# Nanobody replacements against an HDIG domain-containing protein

The target is an HDIG domain-containing protein from Gammaproteobacteria: MSDIIKEIEALYLDYGSQTYEEKCSQLQHAQQCGTLAIEQGFDDELALAAFLHDIGHFIAQRNNTKGFTDFGHPAHDNIGAAFLAKHGFSRRIVMLVKEHVKVKRYLAASQPGYLEQLSHASKITLTQQGGAMTAQEVENYQKIAHLKDILTLRTLDDSGKLPQMTCKPLSYWLIQIAEHLRCK

The starting nanobody, numbered sequentially along its chain: QVQLVESGGRLVQTGGSLRLSCAASGDLSSIRRMGWFRQAPGKEREFVAAIFRRTGSTYYADSVAGRFTISRDNAKNTVALQMNSLKPEDTAIYYCAANPNVLRINLFDYWGQGTQVTVSS

Here is the predicted structure of the unmutated complex.
């Protein structure tokens, strides 16, 4: 097992028990998002992005990055994306992780009923992140490349918050990471 | 189109056990999740348990966790709900449900007609 796989394992084992005010732990959230992607029949790379999307919280905590709240780190999307890019993850995974917070603001503005269906924690973090997009922001965002993938990952993120769900274990996801990095 | 048929509902004593079964037929290739809901008289229908087709992952409502077990037989296209330590509060019509979209957590597209479970004191 390579040094990066051991590092990622340690991040999830050391920091993954936190809930950030959700109904499940961050490790459970990651496992649920990845498992739901498998269940919906999405490709392996998207499932892996779904598992990894919140890794930036753990990196920020390990590095003592200022700005943590009870709901995690507000820049975890950028921190996680930078970490994954540095360690050779695909551009697609990096982009999905980077965009998963901003797209929540897009959906809150553009999809009727979306805001009402967000978890309590996600409603709070939405406000901290700037609230629903303006009409101009929506117009610009709807034109970005790869929006379908970004929306799909966001839907997985919103769905993976069940209090208890049996899932593919951390060991499964570490194998998937190793395969992803080998095939690059 | 998917059809769901429940069986196994009956009267049981408090503390007893009961097994419900749900048989699925029709176009099964699109079904990704099956589950059970229940509705007591005068109450809204509530989620009980679900199981996913590909991984066998499960999840339960808090009110039944540890007492009820959902299981599947993909070869027979059936799902079962084993209900142990039954309480009068478990009295309800139990509905089997299924859907093709697991990302709609509380939304199921196909429903059975229901089977009555009555738990006497």
């Amino acid at each position: 097992m390579s040094d990066i796989i051991k590092e990622i394992e340690a991040l999830y084992l050391d920091y993954g028990s936190q809930t950030y005010e959700e109904k499940c732990s961050q490790l459970q959230h990651a496992q649920q998002c990845g498992t739901l992607a498998i269940e919906q029949g999405f490709d392996d790379e998207l499932a892996l992005a779904a598992f990894l999307h919140d890794i930036g919280h753990f990196i920020a905590q390990r590095n003592n990055t200022k700005g943590f709240t009870d709901f995690g780190h507000p820049a975890h999307d950028n921190i996680g994306a930078a970490f994954l890019a540095k360690h050779g993850f695909s551009r697609r995974i990096v982009m999905l992780v980077k965009e998963h917070v901003k797209v929540k603001r897009y959906l809150a503005a553009s999809q009727p009923g979306y805001l009402e269906q967000l978890s309590h924690a996600s409603k709070i973090t939405l406000t901290q992140q700037g609230g629903a997009m303006t009409a101009q922001e929506v117009e610009n965002y709807q034109k970005i490349a790869h929006l379908k993938d970004i929306l799909t990952l966001r839907t997985l993120d919103d769905s993976g918050k069940l209090p208890q769900m049996t899932c593919k274990p951390l060991s499964y996801w570490l194998i998937q990471i190793a395969e992803h990095l080998r095939c690059k | 189109q998917v059809q769901l048929v429940e069986s196994g509902g009956r009267l049981v004593q408090t503390g007893g056990s009961l097994r419900l079964s749900c048989a699925a037929s029709g176009d099964l290739s699109s079904i990704r999740r099956m589950g059970w809901f229940r509705q007591a008289p005068g109450k809204e229908r509530e989620f009980v348990a679900a199981i996913f087709r590909r991984t066998g992952s499960t999840y339960y409502a808090d009110s039944v966790a540890g007492r009820f077990t959902i299981s599947r037989d993909n070869a027979k296209n059936t799902v079962a709900l084993q209900m142990n330590s039954l309480k009068p509060e478990d009295t309800a019509i139990y509905y089997c449900a299924a859907n093709p979209n697991v990302l709609r957590i509380n939304l199921f597209d196909y429903w059975g007609q229901g089977t009555q479970v009555t738990v006497s004191s």

All structures and binding effects below are computed predictions, not experimental measurements.

## L103Y/I105T

Predicted binding strength for L103Y/I105T seems far lower than for the starting nanobody, which remains the template, the best design so far. In the binder's CDR3 loop, L103 rests against target Q40, F42, T155 and L156, and its backbone hydrogen-bonds to target S159. Binder I105 touches target S159 and L162. The mutant cannot be placed reliably on the target. Tyrosine may be too bulky, or threonine too small and polar, but their effects cannot be separated.

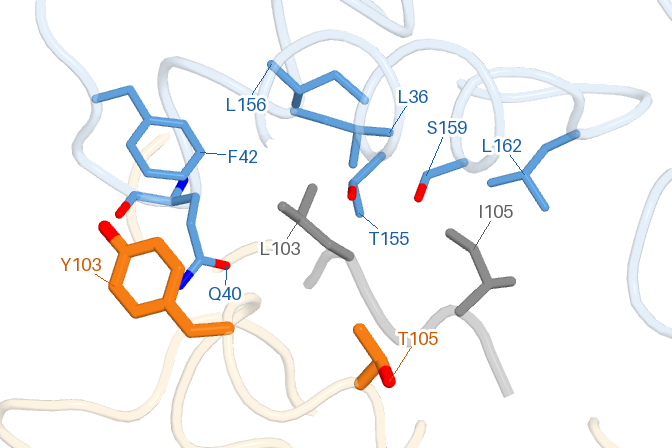
L103Y/I105T laid onto the template's pose, with old side chains gray, new ones orange, and target residues, including F42, L156 and L162, blue. Here and below, any dashes link polar atoms that lie close in one sampled model; a bond that most other predictions lack is treated as absent in the text.

## F52L

The modelled affinity of F52L, set against the template, comes out far behind. Binder F52, in CDR2, lays its ring against target L36, E39 and M165, and with leucine no dependable binding arrangement emerges. Leucine is hydrophobic but smaller, so the starting interface may have too little support elsewhere to absorb the change.

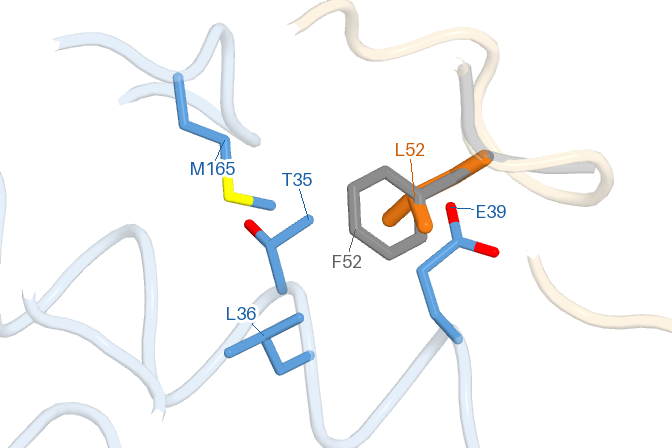
F52L superimposed on the template's pose, beside target L36, E39 and M165.

## S57Y/L103I

As a result of S57Y/L103I, predicted affinity is lost. Binder S57, in CDR2, hydrogen-bonds to the backbone of target T166; tyrosine exchanges that bond for packing against target T35, T166 and K168. Binder I103 keeps most of leucine's contacts but misses target F42. Elsewhere, binder Y60 and A65 reach target P163 and Q164, while binder R32 and R54 lose contacts with target Q40 and E39. Either replacement could be responsible.

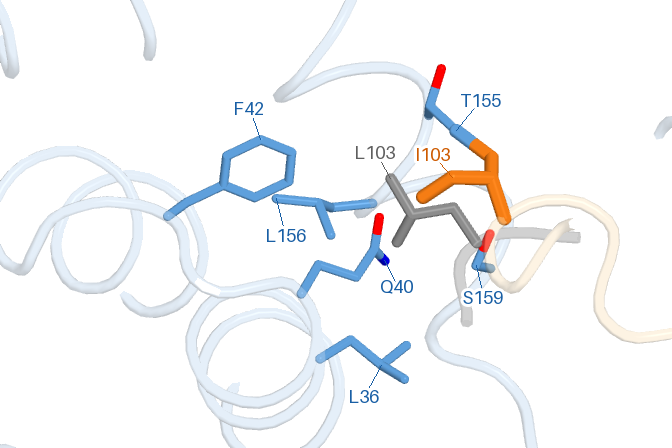
The L103I replacement among target Q40, F42, T155 and L156.

## N101S/I105Y

Computed binding for N101S/I105Y seems much weaker than for the template. Both positions lie in CDR3, where N101 only grazes target Q40 and I105 leans on target S159 and L162. The mutant has no trustworthy placement. A large aromatic ring may fit poorly where isoleucine sits, although serine could also alter the loop's shape.

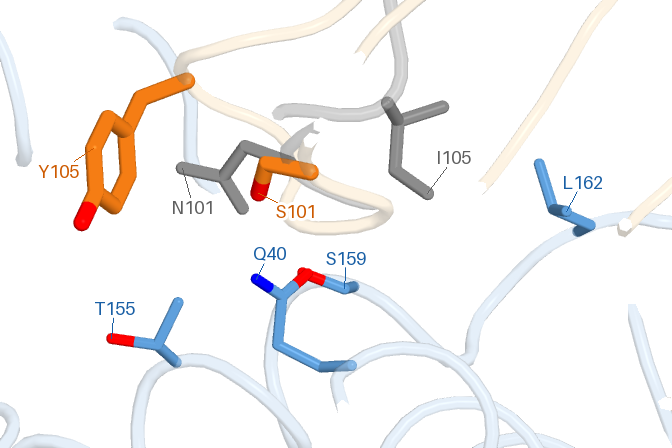
N101S/I105Y overlaid on the template's pose, near target Q40, S159 and L162.

## F52I

Set against the template, F52I comes out far behind in expected affinity. The ring that meets target L36, E39 and M165 gives way to a smaller side chain that branches close to the backbone, and the binder's position becomes uncertain. Hydrophobic character alone appears insufficient at position 52 in this template.

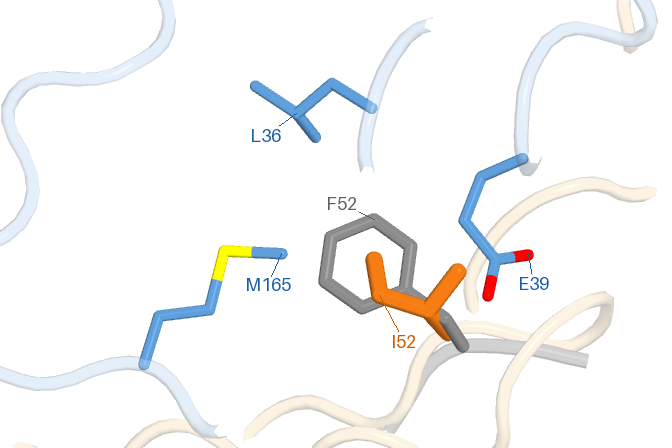
F52I placed on the template's pose, with target L36, E39 and M165.

## S57I

With S57I, modelled affinity toward the target is lost. Isoleucine packs against target M165 and T166 but has no hydroxyl to bond to the T166 backbone. Binder Y60 and A65 again gain contacts with target P163 and Q164, while binder R32 lets go of target E39 and Q40. The added packing apparently does not repay the lost hydrogen bonds, which suggests that a small polar residue suits this spot.

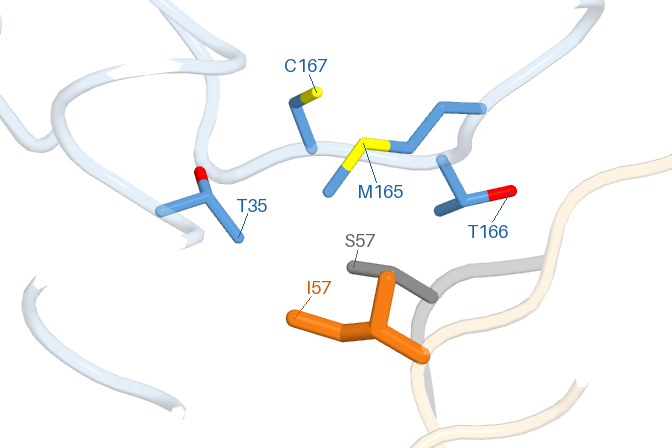
S57I next to target M165, T166 and C167.

## T58F

Predicted binding strength for T58F seems far higher than for the template. Binder residue 58, in CDR2, holds target T166 through hydrogen bonds made by its own backbone, so they can survive a change of side chain. Phenylalanine keeps them and adds packing against that same loop residue. The ring plausibly helps by burying more surface beside an existing polar anchor. This mutant becomes the template.

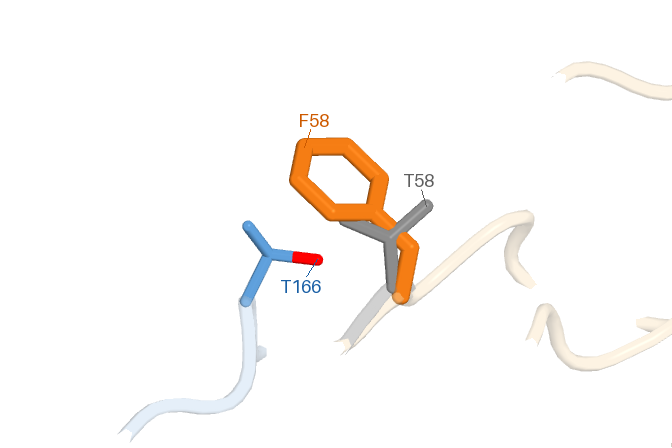
T58F alongside target T166.

## V102I/L103I

The computed affinity of V102I/L103I comes out far behind that of the T58F template. In CDR3, V102 touches target L36, E39 and Q40; isoleucine drops the E39 contact. Binder I103 retains packing on target T155 but loses Q40, F42 and L156. Both positions keep their backbone hydrogen bonds, though binder R32 loses its bond to target E39. These chemically mild replacements together seem to spoil a close fit.

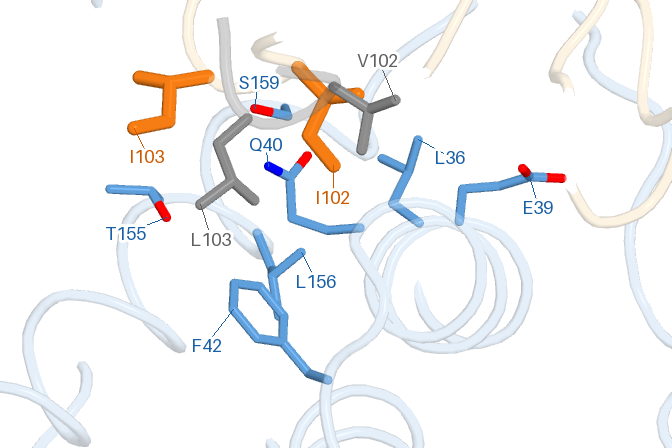
V102I/L103I facing target L36, Q40, F42, T155 and L156.

## G56E/F58L

As a result of G56E/F58L, much predicted affinity is lost. Binder residue 56, in CDR2, only brushes target E39 and T166, whether glycine or glutamate. Binder L58 keeps the hydrogen bonds to target T166 but not the packing, and binder R54 loses its bond to the backbone of target I38. Removing the ring is one plausible cause; replacing a flexible glycine with a negative charge near target E39 is another.

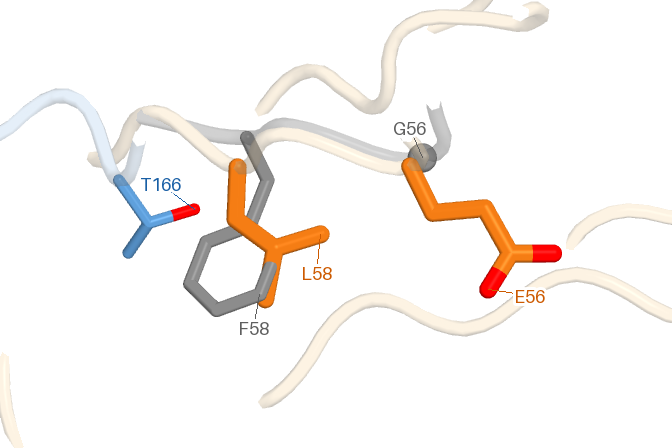
G56E/F58L shown with target T166.

## F52L with F58 present

Modelled binding for F52L seems stronger than for the template. Leucine still meets target E39 and M165 but no longer reaches L36. Binder R53 and P100 gain backbone hydrogen bonds to target E39 and Q40, respectively, and binder S57 settles against target M165. In exchange, binder R32 and L103 each give up a contact with target Q40.

The same replacement is very costly in the starting nanobody, which differs only at position 58. Perhaps F58 steadies the interface enough for it to resettle around a smaller residue. The template is now F52L/T58F.

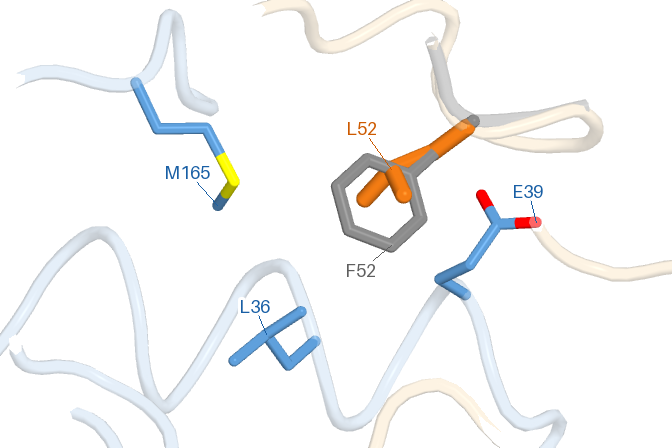
F52L beside target L36, E39 and M165.

## L103I

The expected affinity of L103I, set against the new template, comes out far behind. Isoleucine preserves the packing on target F42, T155 and L156 and the backbone bond to target S159, so local contacts do not explain the drop. Farther off, binder L52 and S57 both lose touch with target M165, hinting that the different branching shifts how the whole binder sits.

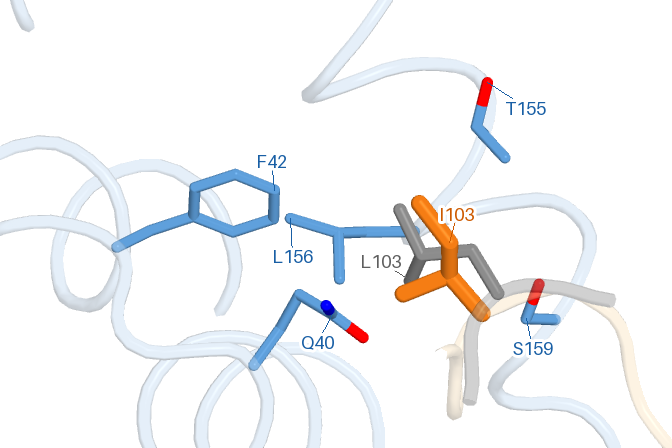
L103I surrounded by target F42, T155, L156 and S159.

## T55V/F58Y

Through T55V/F58Y, predicted affinity is gained. In CDR2, V55 gives up threonine's side-chain hydrogen bond to target E39 but keeps the backbone bond and the packing on the target helix at T35, I38 and E39. Binder Y58 engages target T166 just as phenylalanine does. No new contact accounts for the gain. Valine may be easier to bury than threonine, but neither replacement is tested alone. Both pass into the template.

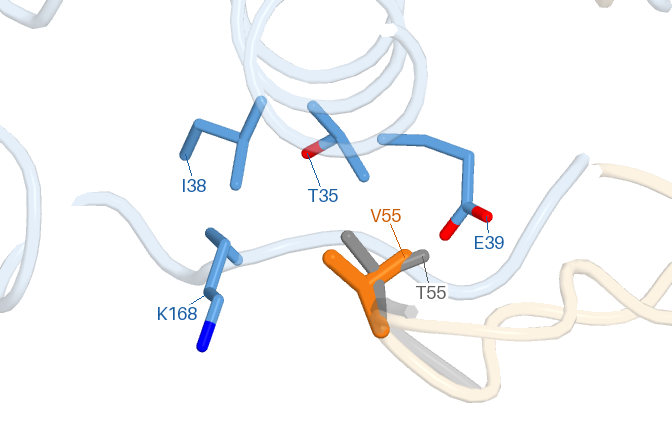
The T55V replacement against target T35, I38 and E39.

## R53K

Computed binding strength for R53K seems about level with the template. This CDR2 residue bonds to target E39 through its backbone, and lysine preserves both that bond and the positive charge, which probably explains the tolerance. The template keeps arginine.

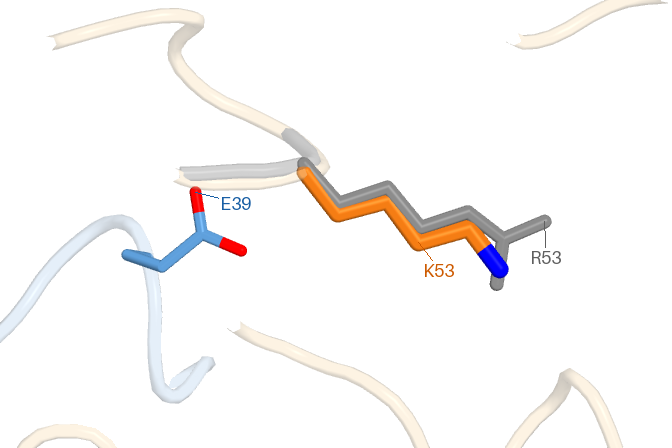
R53K near target E39.

## Y58H/N101E

The modelled affinity of Y58H/N101E comes out behind the template's. Histidine retains the contacts with target T166 and even adds a hydrogen bond, while binder E101, like asparagine, hardly reaches target Q40. However, binder R32 and P100 lose contacts with target Q40, and binder V55 parts from target T35. The smaller, more polar ring or the new charge could be at fault; an extra hydrogen bond does not guarantee a gain.

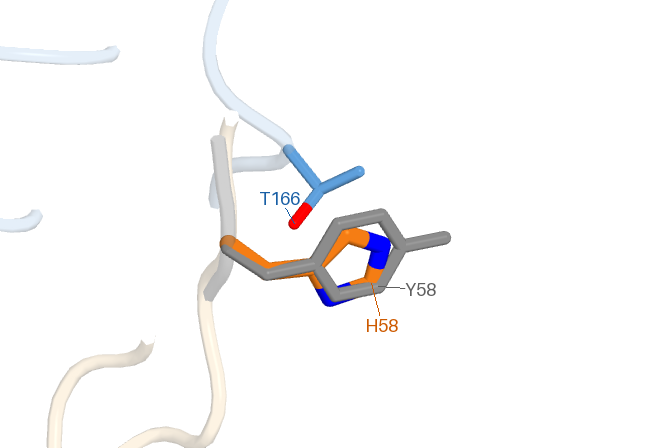
The Y58H replacement beside target T166.

## S57Y/I105S

As a result of S57Y/I105S, a great deal of expected affinity is lost. Binder Y57 spreads over target T35, T166, C167 and K168, but forfeits serine's bond to the T166 backbone and its contact with target M165. Binder S105 scarcely reaches target S159, against which isoleucine rests. Binder L52 picks up target L36, while binder V55 loses target T35. The missing hydrogen bond and the thinner CDR3 packing may both contribute.

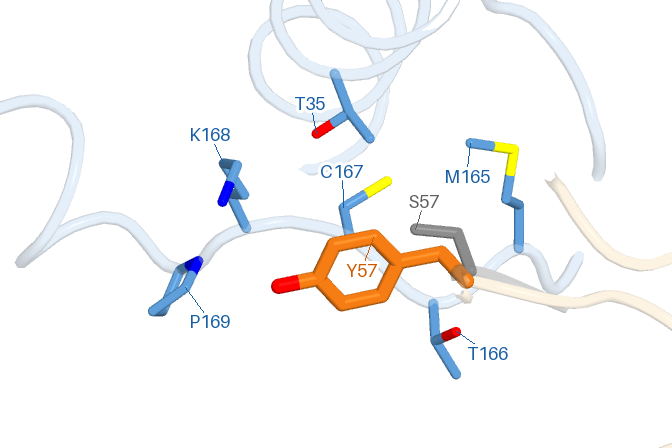
The S57Y replacement among target T35, T166, C167 and K168.

## Y59F

Predicted binding for Y59F seems weaker than for the template. Either ring at this CDR2 position lies against target L162 and M165, and the only contact lost is between binder V102 and target E39. The hydroxyl appears to matter, but the contacts do not show why.

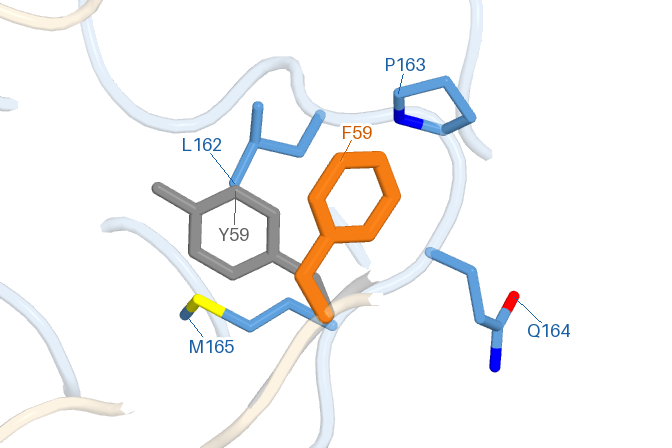
Y59F by the target loop from L162 to M165.

## L52R

Set against the template, L52R comes out far behind in computed affinity. Binder L52 sits against target E39 and M165, and with arginine no credible complex is found. Although a positive charge might pair with glutamate, this long, strongly hydrated side chain is probably hard to accommodate here.

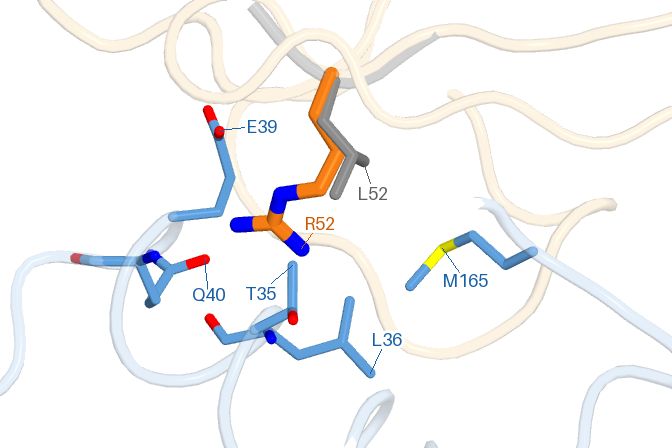
L52R laid onto the template's pose, near target L36, E39 and M165.

## The final design: F52L/T55V/T58Y

The best design overall carries three CDR2 replacements. It is predicted to bind far better than the starting nanobody, and its interface is modelled with confidence.

Final sequence: QVQLVESGGRLVQTGGSLRLSCAASGDLSSIRRMGWFRQAPGKEREFVAAILRRVGSYYYADSVAGRFTISRDNAKNTVALQMNSLKPEDTAIYYCAANPNVLRINLFDYWGQGTQVTVSS

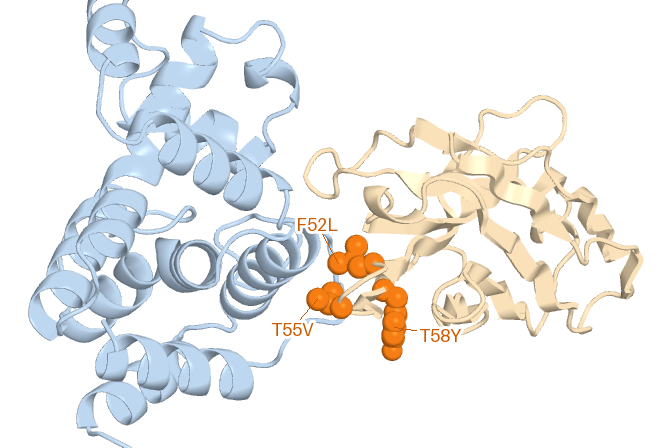
The whole final complex, with the target pale blue, the binder pale orange, and the F52L/T55V/T58Y side chains as orange spheres.

## What this target wants from a binder

The predictions favor a CDR2 that bridges the target's helix around E39 and its loop around M165 and T166. Backbone hydrogen bonds from binder positions 53, 54, 55 and 58 anchor it. At binder position 58, phenylalanine or tyrosine adds packing against target T166. With that ring present, leucine is preferred at 52, and valine at 55 is favored jointly with Y58. Binder position 57 does best as a small, hydrogen-bonding serine and 59 as tyrosine, while 53 accepts arginine or lysine.

In CDR3, the predictions favor the original aliphatic residues: V102 against target L36, E39 and Q40, L103 against target F42, T155 and L156, and I105 against target S159.

They argue against isoleucine at binder position 103, bulky residues at 57, removal of the hydroxyl at 59, arginine at 52, and shrinking 52 before 58 is aromatic. Leucine or histidine at 58 and polar or aromatic residues at 105 also look unfavorable, though that evidence comes only from paired replacements.